The target is the UPF0122 protein SAMN05216508_10480 from Eubacterium.

Target sequence: MEDIVKESLLFDFYGNLLTEKMRRVTELYNEDNLSLAEIAEQEGISRAAVHDRLQKAQQKLEAYESKLGLVARFVENGRAAMRIAALTEEIGRERTDDPDLNGKLREIRELVAVISG

The starting design is a minibinder of 68 residues: MNLSPRIKFQIKNLVEIYRRALSLISKAGGKEKAEYQKVLRGMEQYMERFAKENGLTFDDLLEIAKAL

Computed backbone of the complex, before any changes:
Amino acid sequence: MEDIVKESLLFDFYGNLLTEKMRRVTELYNEDNLSLAEIAEQEGISRAAVHDRLQKAQQKLEAYESKLGLVARFVENGRAAMRIAALTEEIGRERTDDPDLNGKLREIRELVAVISG
Amino acid sequence: MNLSPRIKFQIKNLVEIYRRALSLISKAGGKEKAEYQKVLRGMEQYMERFAKENGLTFDDLLEIAKAL
Repeated sequence: MEDIVKESLLFDFYGNLLTEKMRRVTELYNEDNLSLAEIAEQEGISRAAVHDRLQKAQQKLEAYESKLGLVARFVENGRAAMRIAALTEEIGRERTDDPDLNGKLREIRELVAVISG
Repeated sequence: MNLSPRIKFQIKNLVEIYRRALSLISKAGGKEKAEYQKVLRGMEQYMERFAKENGLTFDDLLEIAKAL
């Protein structure tokens, strides 16, 4: 998984713990894709203040993740399931003429969905 | 089932992580509990967006995960 995806999930899961000012600049940066200069102009503060606020927000999000591990667990579950699904699909493409095998592959994919929950 | 296996997995994964957060809240006290409740609300908001993107409600996610 990409670090950008993990950072987006950190904000989604833990963003309510940020101060209003931290949340706002983080939202503008991550969701609206504004540059530091654009955020600074819009919020009426210096670029250095925007950078500091973003950095403190990230530190806070990471501190809660180090305590709770919710994002890491979610990402690792998804990575494992995606790899299993990909392998079963690859095998099924090699043996499209084998209905018994493809039935088993379908069952494996269904079980992965259940187990990974 | 009309949902793809990928979406079913994501539903199950999300609901499991949500239940883990509920368990952590039940063990927490004081200020820590209030903070974890804010985390829970953020997860609920994420799950509501995920559900809407897939033509589902939050309650639908819970029911689908229970059935899987």

The site is helical and draws on two stretches of the target. One includes Leu9, Asp12, Phe13, Tyr14, Asn16 and Leu17; the other begins at Tyr64 and continues through Leu68, Leu70, Arg73, Phe74 and Asn77 to Ala81 and beyond. The binder meets this largely hydrophobic surface with two helices, the first lying along the target's Phe74 and Asn77, the second across its Phe13 and Leu17.

Binding is judged here from the interfaces of predicted structures, so structures and outcomes alike are computed rather than measured. Each variant is made from, and compared with, the best design so far, called the baseline.

The replacement A21P alters an alanine in the binder's first helix that only grazes the target's Leu70. Predicted binding is essentially unchanged, and the baseline stands. Proline sits more fully against Leu70, but it cannot donate a backbone hydrogen bond, so a cost to the helix may cancel the added contact.

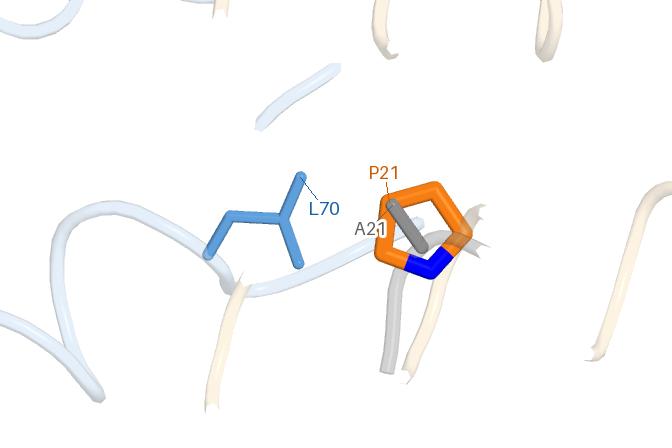
A21P beside the target's Leu70, with the old binder laid onto the new pose, the old side chain gray, the new one orange and the target residue blue. The close-ups each come from a single predicted structure, whose polar contacts are dashed; only those that persist from model to model count as bonds in the text.

I17A shortens a binder isoleucine that rests against the target's Leu70, Arg73 and Phe74. This is predicted to diminish binding. Alanine keeps only a faint contact with Leu70, while the binder's Asn13 loses its hydrogen bonds to the target and its Phe9 leaves the target's Asn77. The bulk of isoleucine probably both covers a hydrophobic patch and steadies the neighbouring turns of the helix.

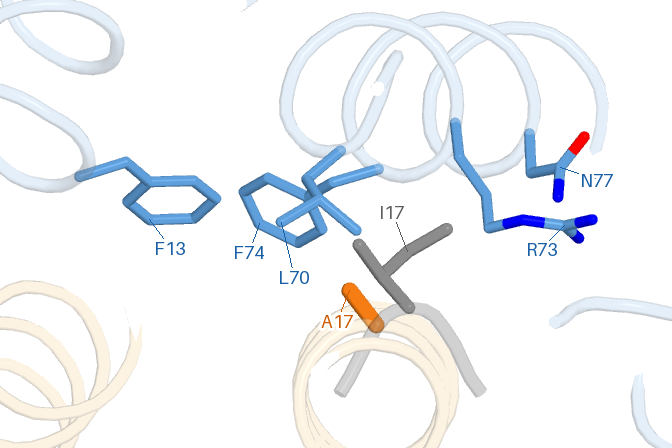
I17A among the target's Phe13, Leu70, Arg73, Phe74 and Asn77.

One variant combines N13Q and L14V. The binder's Asn13 lies against the target's Phe74 and Asn77, hydrogen bonding to the backbone of the former and also to the latter, while the binder's Leu14 touches Phe74. Together the replacements are predicted to diminish binding. Gln13 still meets Asn77 but makes neither hydrogen bond, and Val14 has no steady partner. Lost contact with Phe74 is a plausible cause, although the two effects cannot be separated.

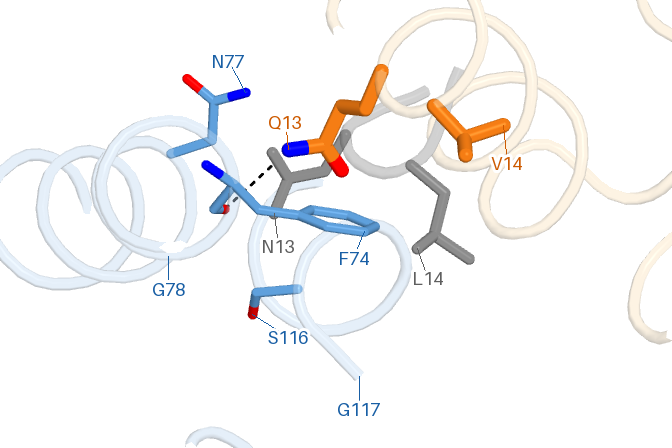
N13Q and L14V near the target's Phe74, Asn77 and Gly78.

N13Q is next paired with K38E. Alongside the hydrogen-bonding asparagine, this alters a lysine in the binder's second helix that touches the target's Asn16 and Leu17 and makes a backbone hydrogen bond to Asn16. The pair is predicted to diminish binding greatly. The binder can no longer be placed reliably, so there are no new contacts to interpret. The longer amide, the reversed charge or both could be responsible.

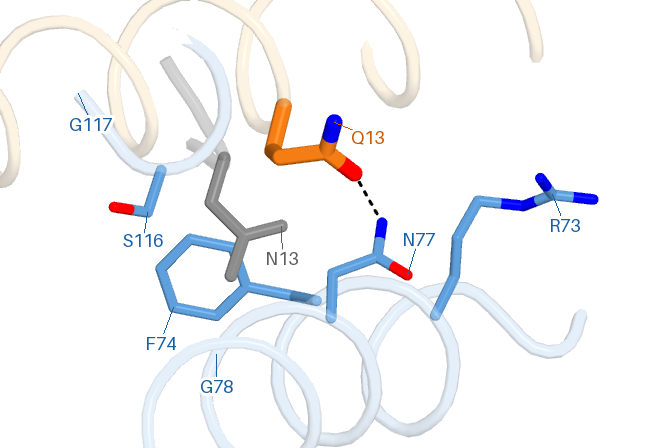
N13Q with the target's Arg73, Phe74, Asn77 and Gly78.

With L14E, an acid takes the place of the binder leucine that touches the target's Phe74. The prediction is diminished binding. Glu14 finds no lasting contact, the binder shifts, and its Phe9 parts from the target's Asn77, Ala81 and Ser116. A carboxylate is costly to remove from water and is probably a poor neighbour for the aromatic ring.

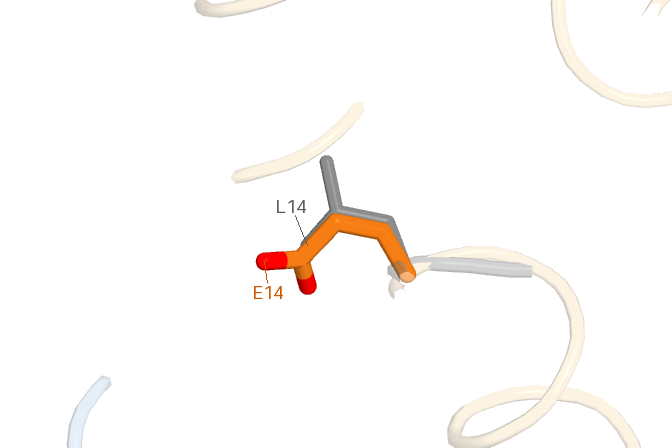
L14E, with the old binder laid onto the new pose.

In the binder's second helix, V39E replaces a valine nestled against the target's Tyr14 and Leu17. Predicted binding is sharply diminished, and no dependable arrangement of the complex emerges. The likely difficulty is that a longer, charged side chain would have to be buried among hydrophobic ones.

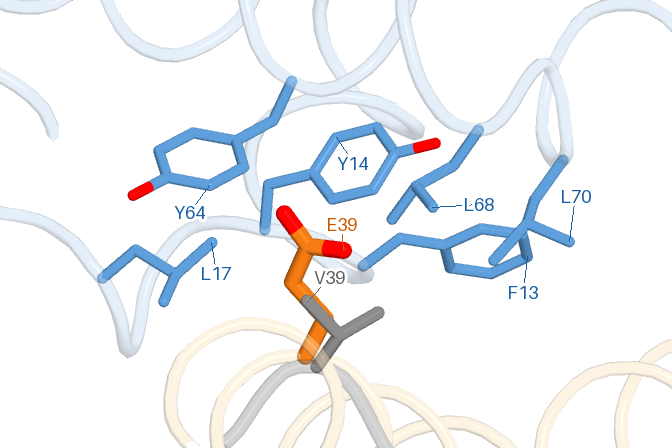
V39E laid onto the earlier design's pose, among the target's Phe13, Tyr14, Leu17 and Leu68.

E32A removes a glutamate, also in the second helix, that has no persistent contact with the target. The replacement is predicted to diminish binding. Alanine likewise has no steady partner, and the distant binder residue Glu16 loses touch with the target's Gly117. These contacts do not readily explain the result.

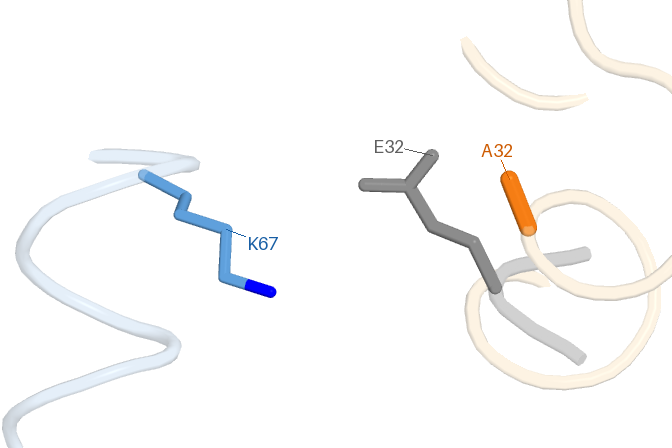
E32A and the target's Lys67.

M43V exchanges a binder methionine lying on the target's Phe13 for a shorter, branched residue. It is predicted to boost binding, and the variant becomes the baseline. Val43 retains the contact with Phe13, and two others appear along the first helix: the binder's Ile17 reaches Phe13, and its Leu24 reaches the target's Leu68. The smaller side chain may let that helix settle closer to the target.

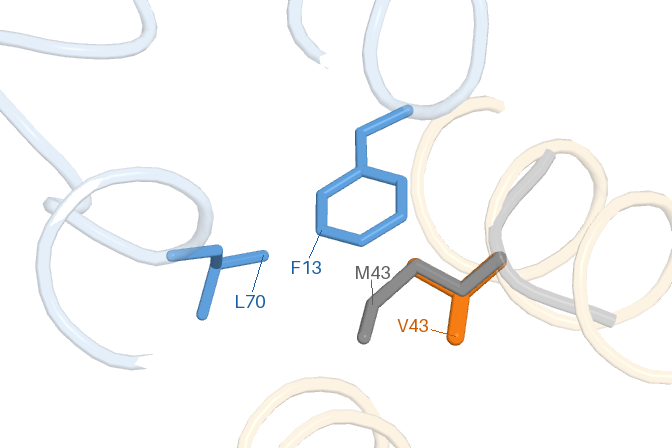
M43V beside the target's Phe13 and Leu70.

R20N and K38A together remove two positive charges from the binder. Its Arg20 lies against the target's Leu70 and the similarly charged Arg73, and its Lys38 against the target's Asn16 and Leu17. The combination is predicted to diminish binding. Asn20 only brushes its two partners, whereas Ala38 keeps both contacts and the backbone hydrogen bond. This suggests that the long arginine is worth more in packing than it costs in repulsion, though neither replacement is tested alone.

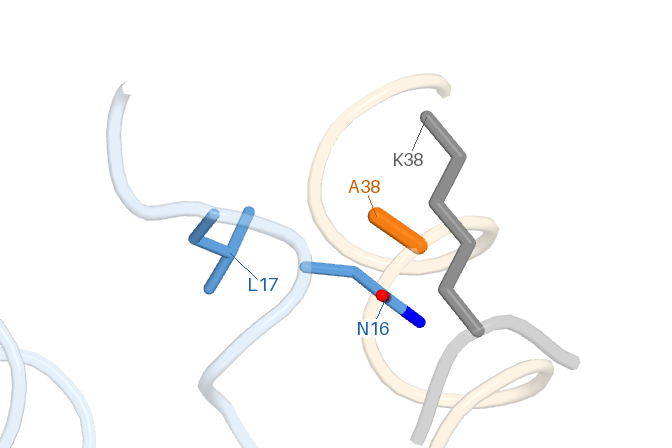
K38A next to the target's Asn16 and Leu17.

Y36L puts leucine in place of the binder tyrosine that leans on the target's Leu68. This variant is predicted to diminish binding severely, and its position on the target is uncertain. Since leucine is also hydrophobic, the reach or flat shape of the ring may be what matters, either at the interface or within the binder's own fold.

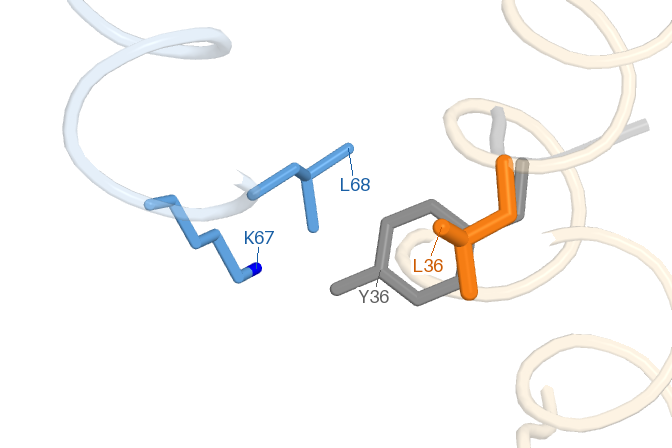
Y36L laid onto the earlier design's pose, near the target's Lys67 and Leu68.

V39L returns to the binder valine that contacts the target's Tyr14 and Leu17, this time adding one carbon. Here too, predicted binding is greatly diminished, with no trustworthy placement of the binder. Charge alone therefore seems insufficient to explain this position. Glutamate and leucine both extend farther than valine, which points to a tightly limited space.

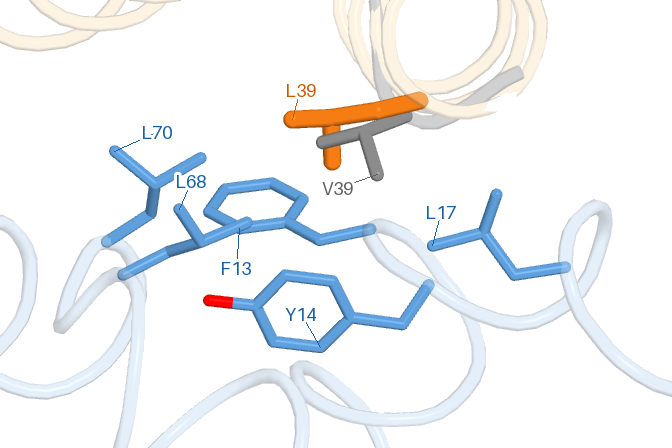
V39L surrounded by the target's Phe13, Tyr14, Leu17, Leu68 and Leu70.

F9L and L24F change opposite ends of the binder's first helix. In the baseline, Phe9 touches the target's Asn77, Gly78, Ala81, Ala113 and Ser116, and the binder's Leu24 touches the target's Leu68. The pair is predicted to boost binding, and both replacements join M43V in the baseline. Leu9 keeps only Ala81 and Ala113 as partners, Phe24 spans the target's Leu68 and Leu70, and the binder's Val39 now also meets Leu68. Fuller coverage of these two leucines may account for the gain, but neither replacement can be credited separately.

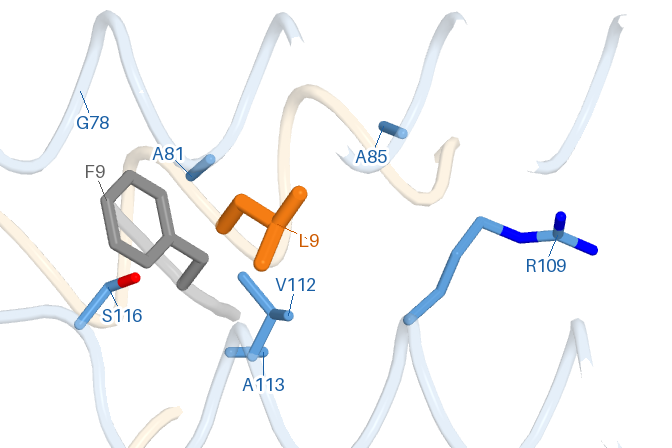
F9L with the target's Gly78, Ala81, Ala113 and Ser116.

E16R reverses the charge of a binder glutamate in marginal contact with the target's Gly117. Diminished binding is predicted. Arg16 nevertheless lies against the target's Ser116 and Gly117 and hydrogen bonds to the Ser116 backbone, so the contacts do not account for the loss. One possibility is that added positive charge is unwelcome near the target's Arg73.

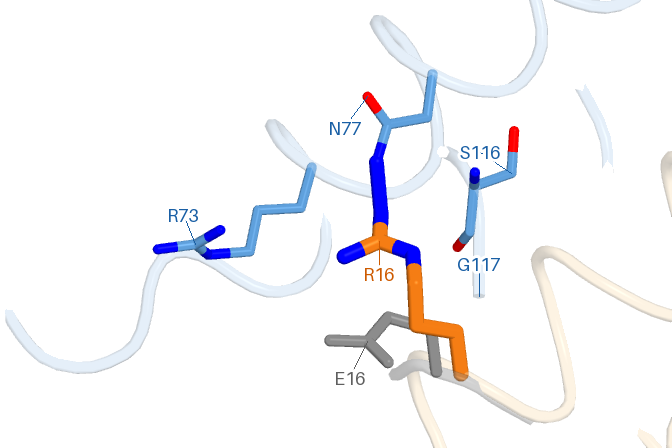
E16R near the target's Arg73, Asn77, Ser116 and Gly117.

In L14F, the binder leucine facing the target's Phe74 becomes aromatic itself. The change is predicted to diminish binding. Phe14 maintains the contact, and the binder's Glu16 even gains a salt bridge to the target's Arg73, leaving no obvious explanation in the contacts. A broad, rigid ring may simply fit here less comfortably than leucine.

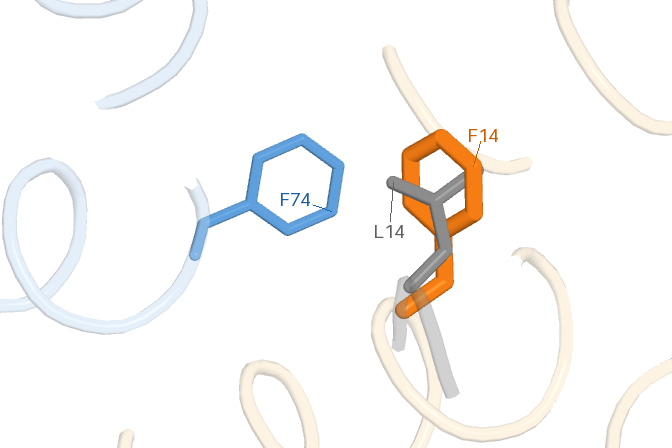
L14F against the target's Phe74.

L14M is combined with L68Y, altering that same neighbour of the target's Phe74 and the binder's terminal leucine, a loop residue that skims the target's Val114. Predicted binding stays about level, and neither replacement is kept. Met14 touches Phe74, and the binder's Tyr68 rests on the target's Ala113. Flexible, nonpolar methionine appears an adequate substitute for leucine, unless the two changes offset each other.

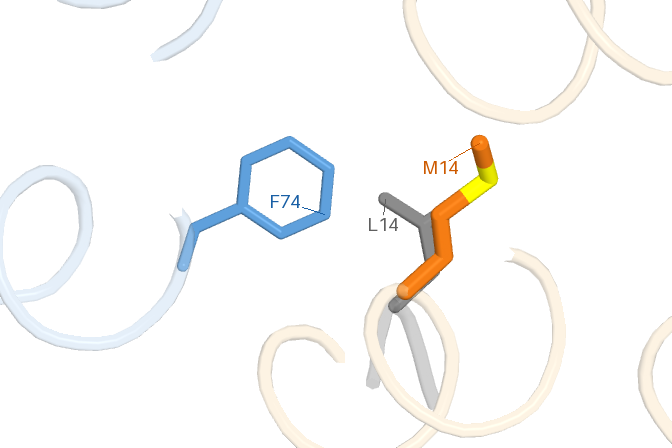
L14M beside the target's Phe74.

P5L replaces a proline near the start of the binder's first helix that has no regular partner on the target. The replacement is predicted to boost binding and is carried into the baseline. Leu5 reaches the target's Thr88, probably helping by extending the interface farther along the target helix.

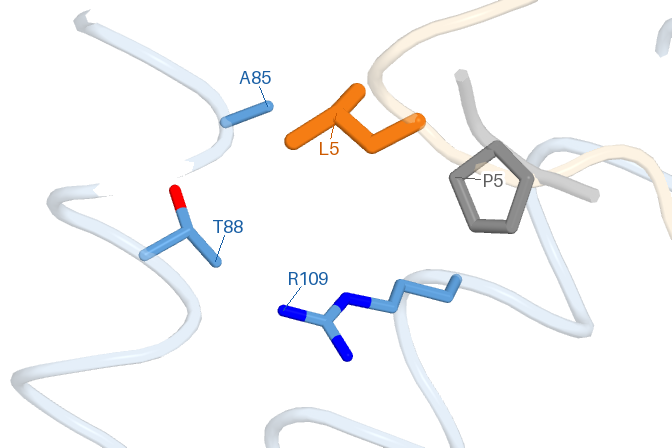
P5L with the target's Ala85, Thr88 and Arg109.

N13E introduces an acid where the binder's asparagine hydrogen bonds to the target's Asn77 and Phe74 backbone. It is predicted to diminish binding substantially. Glu13 still touches both residues, keeps a hydrogen bond to Asn77 and adds a salt bridge to the target's Arg73, but the bond to the Phe74 backbone disappears. Unlike an amide, a carboxylate cannot donate a hydrogen bond to a backbone carbonyl, and the new ion pair apparently does not compensate.

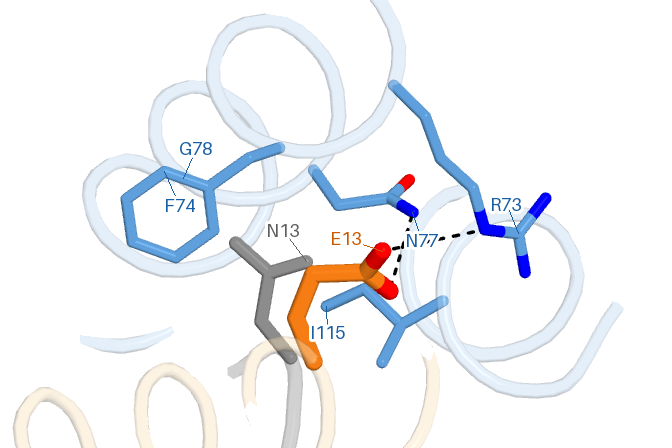
N13E among the target's Arg73, Phe74, Asn77 and Gly78.

The best design overall carries P5L, F9L, L24F and M43V. Together these are predicted to boost binding greatly over the starting design, and the interface is modelled with confidence.

Final sequence: MNLSLRIKLQIKNLVEIYRRALSFISKAGGKEKAEYQKVLRGVEQYMERFAKENGLTFDDLLEIAKAL

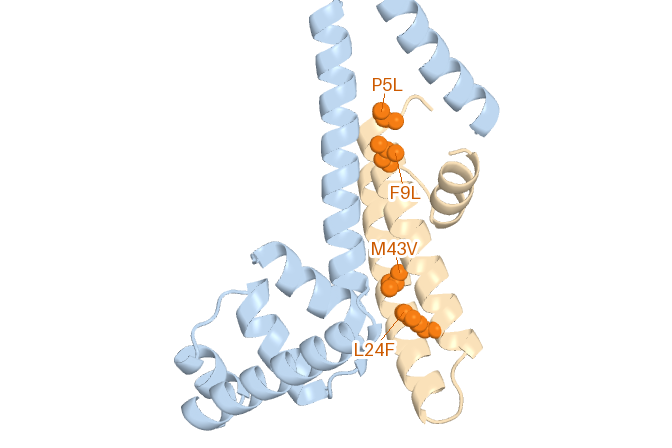
The whole final complex, with the target pale blue, the binder pale orange and the side chains that differ from the start as orange spheres.

The predictions favor a binder that covers the target's Phe13, Tyr14, Leu17, Leu68, Leu70 and Phe74 with closely fitted hydrophobic side chains. On the binder's first helix, this means the bulk of isoleucine at position 17 and leucine, or perhaps methionine, at 14. A leucine at 5 extends the interface to the target's Thr88, and the binder's Leu9 and Phe24 are favored as a pair. On the second helix, the preference is for compact valines at 39 and 43 and a tyrosine at 36.

Among the binder's polar residues, Asn13 has the strongest support, its short amide reaching both the target's Asn77 and the Phe74 backbone. The binder's Arg20 and Lys38 seem worth retaining, although they are changed only in combinations, and its glutamates at 16 and 32 are preferred to the alternatives tried. The binder's Glu35, Tyr46 and Arg49 contact the target's Tyr64, Phe13 and Asp12 respectively, but their importance is untested. In the binder, the predictions disfavor acids at 13, 14 and 39, a longer side chain at 39, phenylalanine at 14, arginine at 16 and smaller residues at 17 or 36. An added salt bridge or hydrogen bond does not by itself ensure better predicted binding at this site.